Student: A phenylalanine sits in a loop at this site, alongside residues from the target's helices. What protein is it part of?

Tutor: An ABM domain-containing protein from Dacrymycetaceae, possibly just one domain of it. All structures and binding effects here are computed predictions, with no experimental measurements behind them.

Student: The target sequence is: MASNPSEIKGTSIHLIAQMTAKPGQAEAILKHLKNVQVNAHSDNEPGCNRYDVVRYEDHFAVIENYSTQGDVDIHMASEQFKAFAAEVESLTVPGTFILKFFGET

Our starting antibody Fv, numbered sequentially along each chain, is: VH: EVQLVESGGGLVQPGGSLRLSCAASGFYMQIHPMSWVRQAPGKGLEWVSLIRPTEKPTYADSVKGRFIISRDNSKNTLYLQMNSLRAEDTAVYYCARNGTGDALDVWGQGTTVTVSS VL: DIQLTQSPSFLSASVGDRVTITCRASQGIGSYLAWYQQKPGKAPKLLIYGASKLESGVPSRFSGSGSGTEFKLTISSLQPEDFATYYCQQNYKKSPSTFGQGTRLEIK

Structure prediction before any mutation:
Amino acid sequence: MASNPSEIKGTSIHLIAQMTAKPGQAEAILKHLKNVQVNAHSDNEPGCNRYDVVRYEDHFAVIENYSTQGDVDIHMASEQFKAFAAEVESLTVPGTFILKFFGET
Amino acid sequence: EVQLVESGGGLVQPGGSLRLSCAASGFYMQIHPMSWVRQAPGKGLEWVSLIRPTEKPTYADSVKGRFIISRDNSKNTLYLQMNSLRAEDTAVYYCARNGTGDALDVWGQGTTVTVSS
Amino acid sequence: DIQLTQSPSFLSASVGDRVTITCRASQGIGSYLAWYQQKPGKAPKLLIYGASKLESGVPSRFSGSGSGTEFKLTISSLQPEDFATYYCQQNYKKSPSTFGQGTRLEIK
């Protein structure tokens, strides 16, 4: 993939995730992403500054921001994220899941 | 359908090097922690190394400085570079995915490394 | 460095028996403990994570309990396919992960 989060130094960390649902699987993806979003917006993730789920037809993106690398670790260790991670490959069109990391400018 | 397949094992002399590969299918390796675990003949399981999506790799003391874990997310493949091999490194090497609580919820079949003169 | 000690190291039992295997940690590890089953020539299989949570697809006769330093794996009614070696593993934060030495369970 294009970037590694450990390459982001001295700034908050922005994530952009993109994926295309297989036919008939868009609602399953949305349910997962909403479950992850609920936890990300809660006191369980105080370092999650943004978690926006956006959609056009079967195409989804998630726009995220975390204060530190450790906050990304907390997010990816959540039960909601793990449940999503376990199913995302089976629910998406092959080759369409993309996750990229960026620094603040 | 989730699968891990190790390769690259073989016979090598003490002091030699070997690189193991672990191909993943059915999940995106980029978003999971991954581990190597080994088992010497007739012995128990020994954790070797862990790589996380966002943190530096960690290693067992017995391999630190000699082994390097890495991955190529574009190929969905995990690696273990083993240098300065010793007879006590002889084992079956398993690739595994860390799930909830860092428990190893998916395992490969293993690849055998034999370090012998 | 966290040592796990399993007891017993070897156990002989009959189909239908209730079996308990104990794992003791050299220091407190909360509930960061997993149990695995391994048959000869095969990779280990996860049974229990978080000390007490049953992995998907694992028969309900398997259960885990404990926290801190003492943990137990219980098989409520042994089946022929349960004869194997069992390992505990700790994943306490930042410490190197370690396994217990194993418990071999054989048919009587």
């Amino acid at each position: 993939m294009a970037s590694n989060p450990s390459e982001i130094k001295g700034t908050s960390i922005h994530l952009i995730a993109q994926m295309t649902a297989k036919p008939g699987q868009a609602e399953a993806i949305l349910k997962h992403l909403k479950n992850v979003q609920v936890n990300a917006h809660s006191d369980n993730e105080p370092g999650c500054n943004r978690y926006d789920v956006v959609r056009y037809e079967d195409h989804f993106a998630v726009i995220e921001n975390y204060s530190t690398q450790g906050d990304v670790d907390i997010h990816m260790a959540s039960e909601q994220f793990k449940a999503f991670a376990a199913e995302v490959e089976s629910l998406t069109v092959p080759g369409t899941f993309i996750l990229k990391f960026f620094g603040e400018t | 359908e989730v699968q891990l397949v190790e390769s690259g094992g073989g016979l090598v002399q003490p002091g030699g090097s070997l690189r193991l590969s672990c191909a993943a299918s059915g999940f995106y390796m980029q978003i999971h922690p991954m581990s190597w675990v080994r088992q010497a003949p007739g012995k128990g399981l020994e954790w070797v190394s862990l790589i996380r999506p966002t943190e530096k790799p960690t290693y067992a003391d017995s391999v630190k400085g000699r082994f390097i874990i890495s991955r190529d997310n574009s190929k969905n493949t995990l690696y273990l570079q083993m240098n300065s091999l010793r007879a006590e490194d002889t084992a079956v090497y398993y690739c595994a995915r860390n799930g909830t609580g860092d428990a190893l919820d998916v395992w490969g079949q293993g690849t055998t490394v034999t370090v012998s003169s | 460095d966290i040592q796990l000690t399993q007891s017993p190291s070897f156990l002989s039992a009959s189909v239908g028996d209730r079996v308990t295997i104990t794992c003791r940690a050299s220091q407190g590890i909360g509930s960061y403990l997993a149990w695995y089953q391994q048959k000869p020539g095969k990779a280990p299989k996860l049974l229990i994570y978080g000390a007490s949570k049953l992995e998907s697809g694992v028969p309900s006769r398997f259960s885990g309990s404990g926290s801190g330093t003492e943990f137990k794996l219980t098989i409520s009614s042994l089946q022929p396919e349960d004869f194997a070696t069992y390992y505990c593993q700790q994943n306490y934060k930042k410490s190197p992960s370690t396994f217990g030495q194993g418990t071999r369970l054989e048919i009587k």

What does VH I31V do in CDR-H1?

Tutor: It makes no real difference in silico. Neither version settles into a reliable pose, so the starting design remains the current lead.

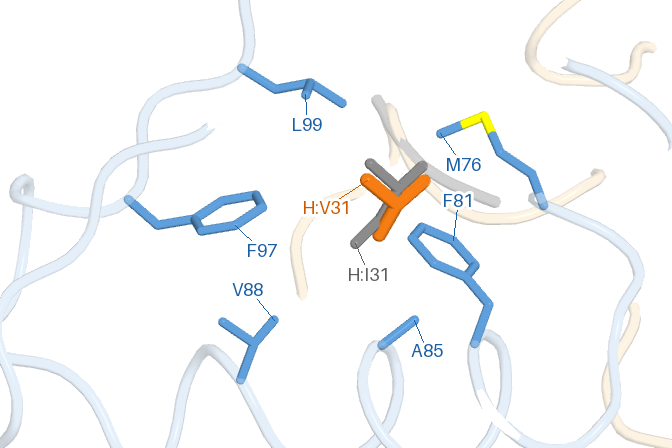
VH I31V near target Phe81, Ala85 and Phe97, with the old side chain gray, the new one orange and target residues blue. These views use one predicted model apiece and draw its polar contacts as dashes; some don't hold up in repeat predictions, and the text doesn't count them.

Student: And VH F27G, in the same loop?

Tutor: It ties with the current lead and is not kept. With the ring removed, placement on the target is still uncertain.

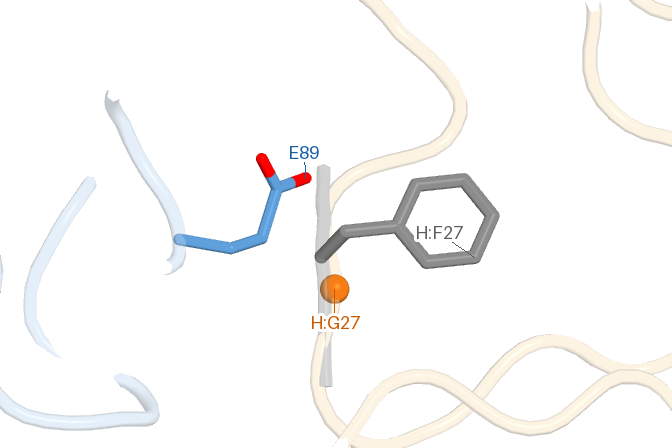
VH F27G near target Glu89, with the old binder laid onto the new pose.

Student: What about VH I31V and H32L together with G99Q in CDR-H3?

Tutor: That design underperforms in silico and is dropped. There is no dependable pose to explain why, and no single edit can be blamed.

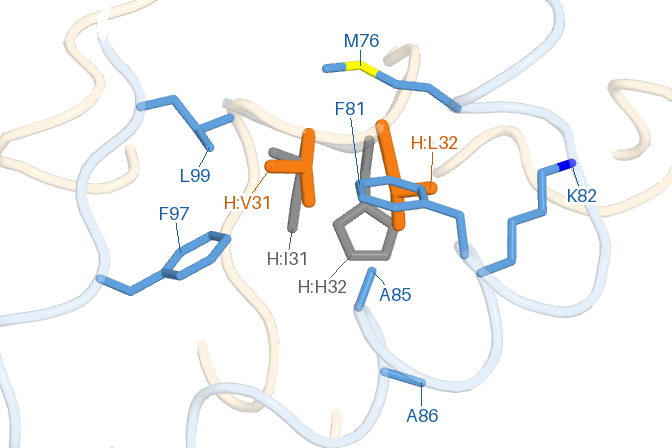
VH I31V and H32L near target Phe81, Lys82, Ala85 and Phe97.

Student: How does VH I31L fare?

Tutor: It outperforms the start by a wide margin in silico and becomes the current lead. A confident pose appears, with VH Leu31 against target Phe81, Ala85 and Phe97, the loop phenylalanine. Isoleucine and valine branch right beside the backbone. Leucine branches one carbon farther out, which probably fits this hydrophobic patch better.

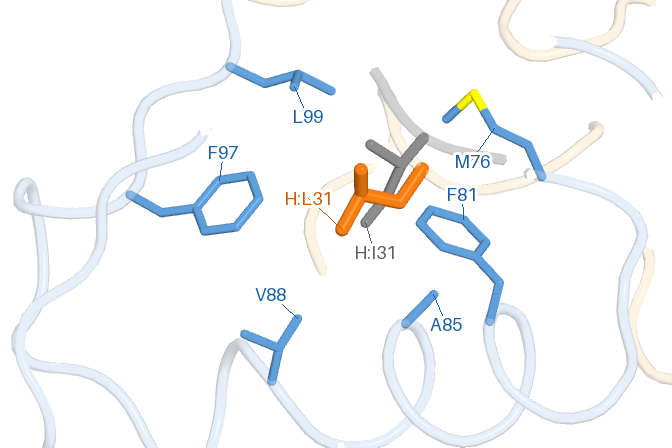
VH I31L near target Phe81, Ala85 and Phe97.

Student: What happens with VH F27L on top of that?

Tutor: It underperforms in silico, so Phe27 stays. The leucine packs against target Glu89, which the ring only grazed, and its neighbors rearrange. VH Tyr28 trades its hydrogen bond to target Thr92 for bonds to Glu89 and the Gly95 backbone. VH Leu31 exchanges target Ala85 for Val88, and VH Pro53 loses target Met76. The new contacts apparently don't repay the losses.

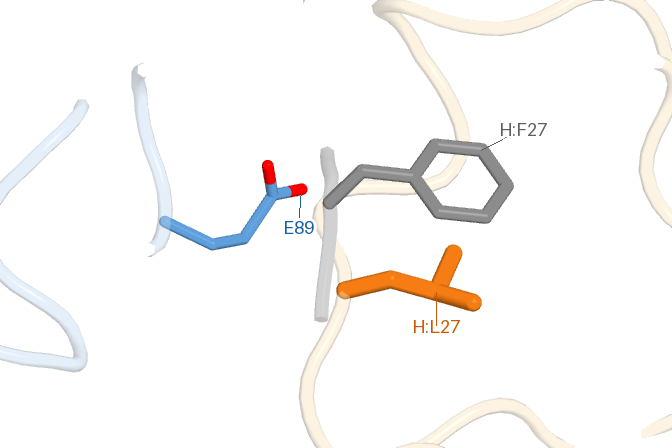
VH F27L beside target Glu89.

Student: And next door, VH Y28L?

Tutor: This design underperforms badly in silico and is discarded. The tyrosine lay against target Val88, Glu89 and Phe97 and hydrogen-bonded to Thr92. With leucine, the pose becomes unreliable, suggesting that this surface needs a broad ring.

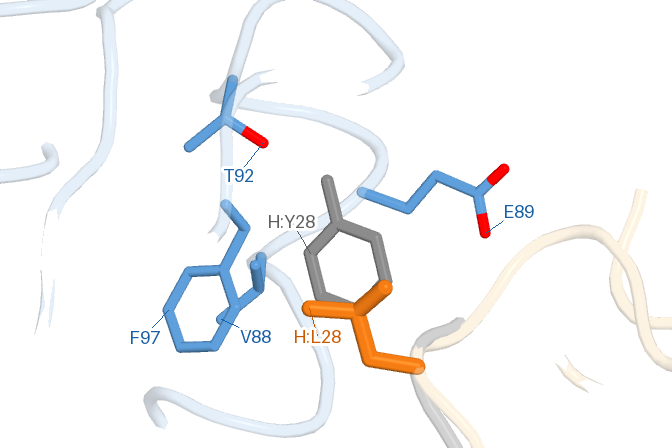
VH Y28L near target Val88, Glu89, Thr92 and Phe97.

Student: What does VH T58H do in CDR-H2?

Tutor: It outperforms the current lead in silico and takes its place. Neither residue holds a steady contact with the target, and the backbone of VH Thr54 even loses a hydrogen bond to target Gln69. The contacts don't explain this gain.

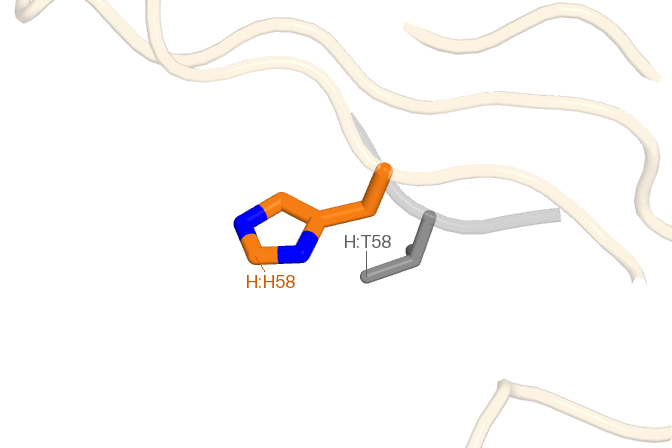
VH T58H, with no target residue close enough to be drawn.

Student: How about VH Y28H?

Tutor: In silico it underperforms heavily, so the tyrosine stays. Histidine still touches target Val88, Glu89 and Phe97, with a hydrogen bond to Glu89 in place of Thr92, and VH Leu31 picks up target Val88. The contacts look similar, but a smaller, more polar ring may cover these nonpolar groups poorly.

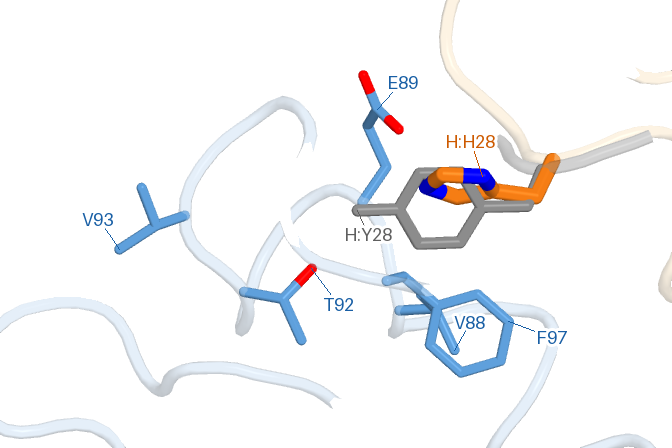
VH Y28H near target Val88, Glu89, Thr92 and Phe97.

Student: And VH N98T in CDR-H3?

Tutor: It comes out about level, and the current lead is unchanged. The asparagine's faint contact with target Lys82 disappears, while VH Asp102 forms a salt bridge to that lysine. VH Gln30 moves its hydrogen bond from the backbone of target Leu99 to that of Ser3. These exchanges may simply cancel.

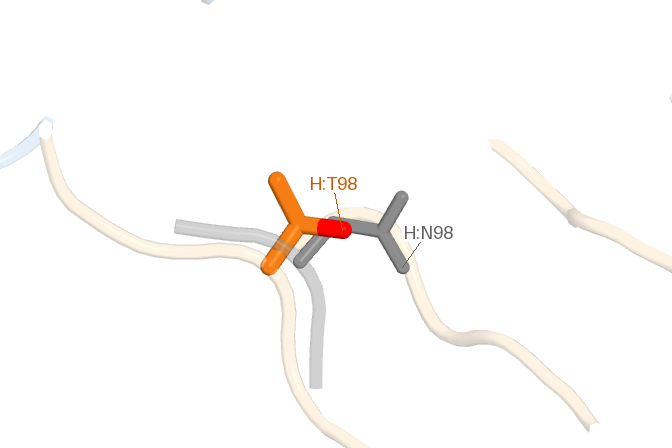
VH N98T, with no target residue near enough to be shown.

Student: What comes of combining VH Y28F, P33A and T100Q?

Tutor: Together they outperform the current lead in silico, and all three are carried forward. VH Phe28 keeps the packing on target Val88, Glu89 and Phe97 without the Thr92 hydrogen bond. VH Pro33 and Thr100 only brushed target Lys82. Now Ala33 has no steady contact, while Gln100, with its longer reach, packs on target Glu79 and hydrogen-bonds to its backbone.

Elsewhere, VH Arg52 gains packing on target Asp73, VH Asp102 forms a salt bridge with target Lys82, and VH Gln30 loses its bond to the target Leu99 backbone. No one edit can take the credit, though the tyrosine's hydroxyl looks dispensable here.

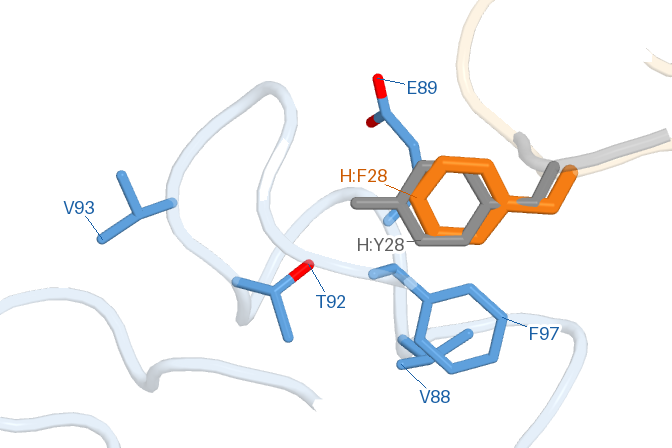
VH Y28F near target Val88, Glu89, Thr92 and Phe97.

Student: How does VH F27L do in this background?

Tutor: Again it underperforms in silico and is set aside. Both side chains merely skim target Glu89, so contacts offer no explanation. The phenylalanine might help support the loop's shape.

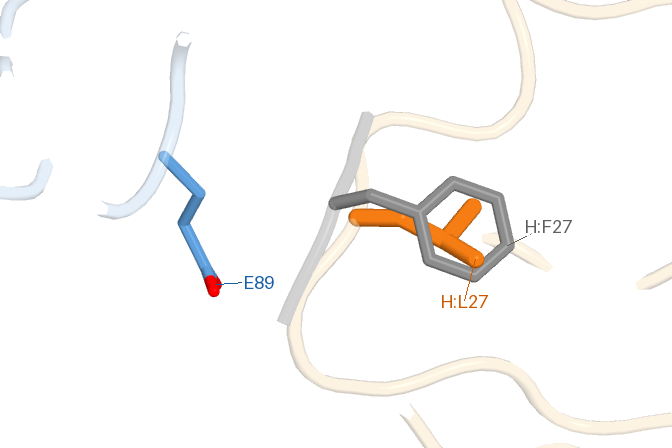
VH F27L next to target Glu89.

Student: What about VH H32N?

Tutor: The design underperforms sharply in silico, and His32 is retained. The histidine packed on target Ala85 and hydrogen-bonded to its backbone. With asparagine the pose shifts, leaving only light contact with target Asn4, Pro5 and Gln69, and VH Arg52 loses target Asp73. A shorter amide probably cannot supply both the packing and the bond.

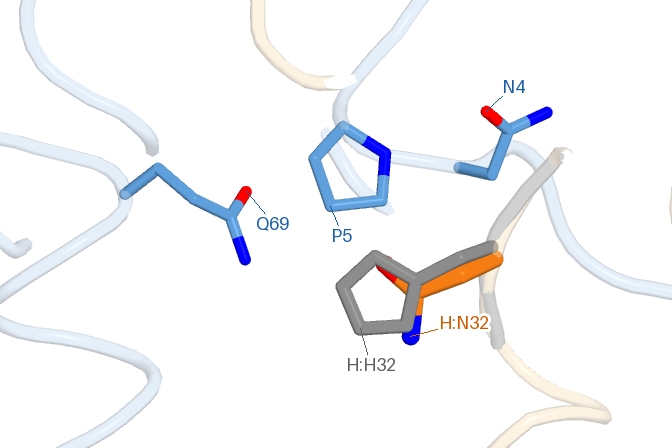
VH H32N near target Asn4, Pro5 and Gln69, with the old binder laid onto the new pose.

Student: And VH L31F?

Tutor: It underperforms by a large margin in silico, so leucine stays. The pose changes, and the ring lies on target Phe97, Ile98 and Leu99, no longer on Phe81 and Ala85. It may be too bulky for the space leucine fills.

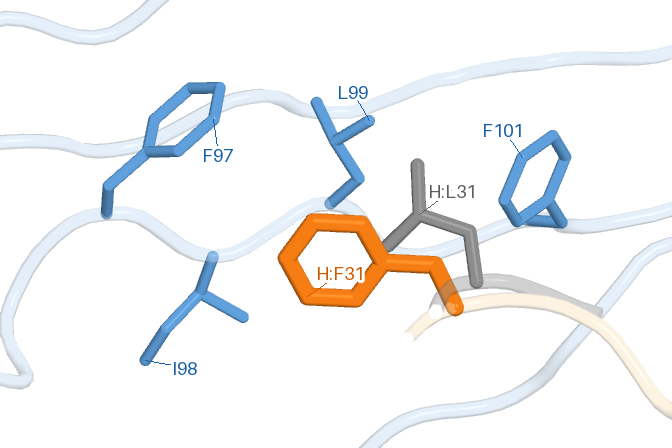
VH L31F near target Phe97, Ile98 and Leu99, with the old binder laid onto the new pose.

Student: Take VH F27M with R52I and P53L in CDR-H2. What follows?

Tutor: The combination underperforms in silico and is not adopted. VH Met27 grazes target Glu89 as before. VH Leu53 keeps target Met76 and adds Pro5, but VH Ile52 scarcely reaches target Asp73, where arginine packed. Losing a positive charge beside that acid could matter, though the edits aren't separated.

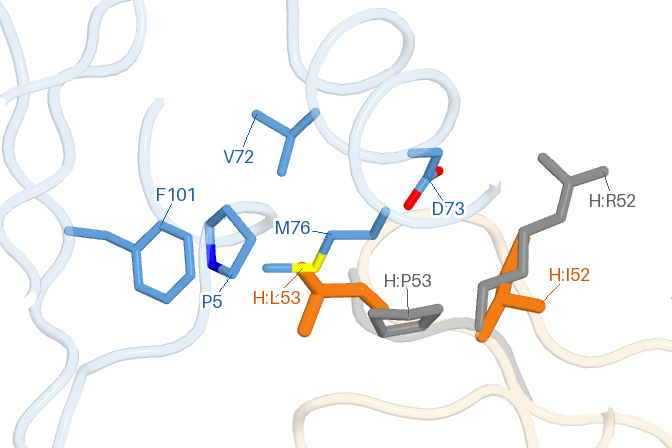
VH P53L and R52I near target Pro5, Asp73 and Met76.

Student: And VH L31I, R52Y and E55G?

Tutor: That set underperforms severely in silico, leaving the current lead in place. VH Ile31 touches the same target residues as leucine, and VH Tyr52 still packs on target Asp73, but VH Gly55 gives up the glutamate's contact with target Asn4. The backbone of VH Gly101 gains a hydrogen bond to target Glu79 as VH Gln100 loses its own. Any of the edits could contribute.

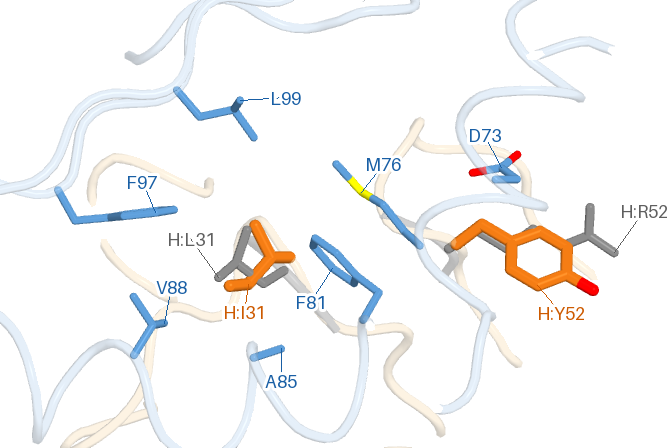
VH L31I and R52Y near target Asp73, Phe81, Ala85 and Phe97.

Student: What does VH L31I do alone?

Tutor: It underperforms greatly in silico and is rejected. The binder takes a different pose, with isoleucine on target Met76, Leu99 and Phe101 instead of Phe81, Ala85 and Phe97. This edit is costly enough by itself that it might explain the previous design's drop. The two residues are isomers, so shape is the likely cause.

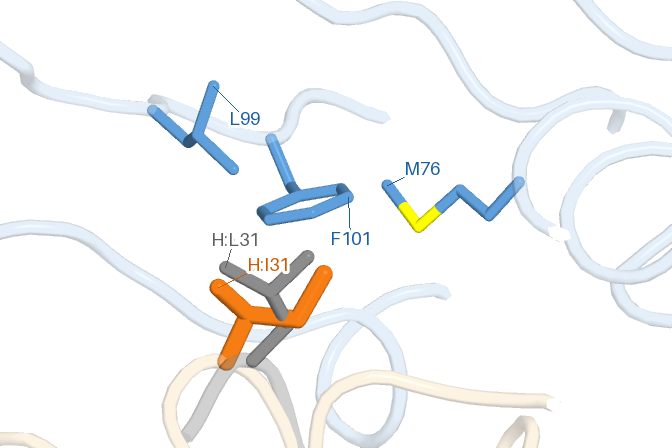
VH L31I near target Met76, Leu99 and Phe101, with the old binder laid onto the new pose.

Student: Which design is best overall?

Tutor: The one with VH Y28F, I31L, P33A, T58H and T100Q, and VL unchanged. It far outperforms the start in silico and has a confidently predicted interface.

Its sequence is: VH: EVQLVESGGGLVQPGGSLRLSCAASGFFMQLHAMSWVRQAPGKGLEWVSLIRPTEKPHYADSVKGRFIISRDNSKNTLYLQMNSLRAEDTAVYYCARNGQGDALDVWGQGTTVTVSS VL: DIQLTQSPSFLSASVGDRVTITCRASQGIGSYLAWYQQKPGKAPKLLIYGASKLESGVPSRFSGSGSGTEFKLTISSLQPEDFATYYCQQNYKKSPSTFGQGTRLEIK

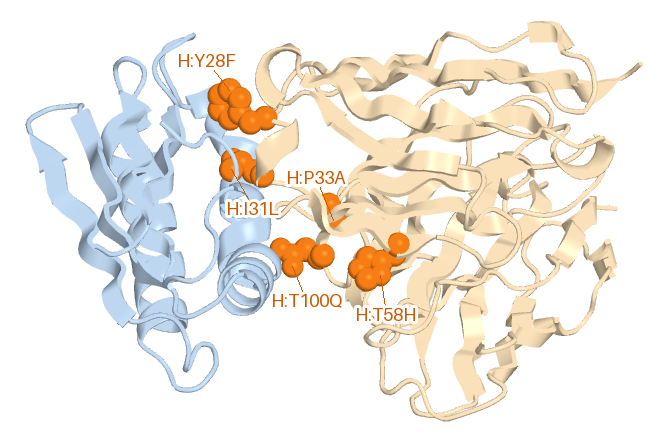
The final complex, with the target pale blue, the binder pale orange and side chains that differ from the start as orange spheres.

Student: So what does this target want from a binder?

Tutor: The predictions favor an interface carried by VH, centered on CDR-H1. They call for leucine at VH 31 against target Phe81, Ala85 and Phe97, phenylalanine or tyrosine at VH 28 over target Val88, Glu89 and Phe97, and histidine at VH 32 to pack and hydrogen-bond at target Ala85.

Around that core, the model puts VH Arg52 and Thr54 at target Asp73, VH Pro53 on target Met76, VH Gln100 at target Glu79 and VH Asp102 opposite target Lys82, though none is tested alone. Phenylalanine at VH 27 and histidine at VH 58 are favored despite little or no direct contact.

For predicted binding, avoid early branching or a bulky ring at VH 31, leucine or histidine at VH 28, asparagine at VH 32 and leucine at VH 27.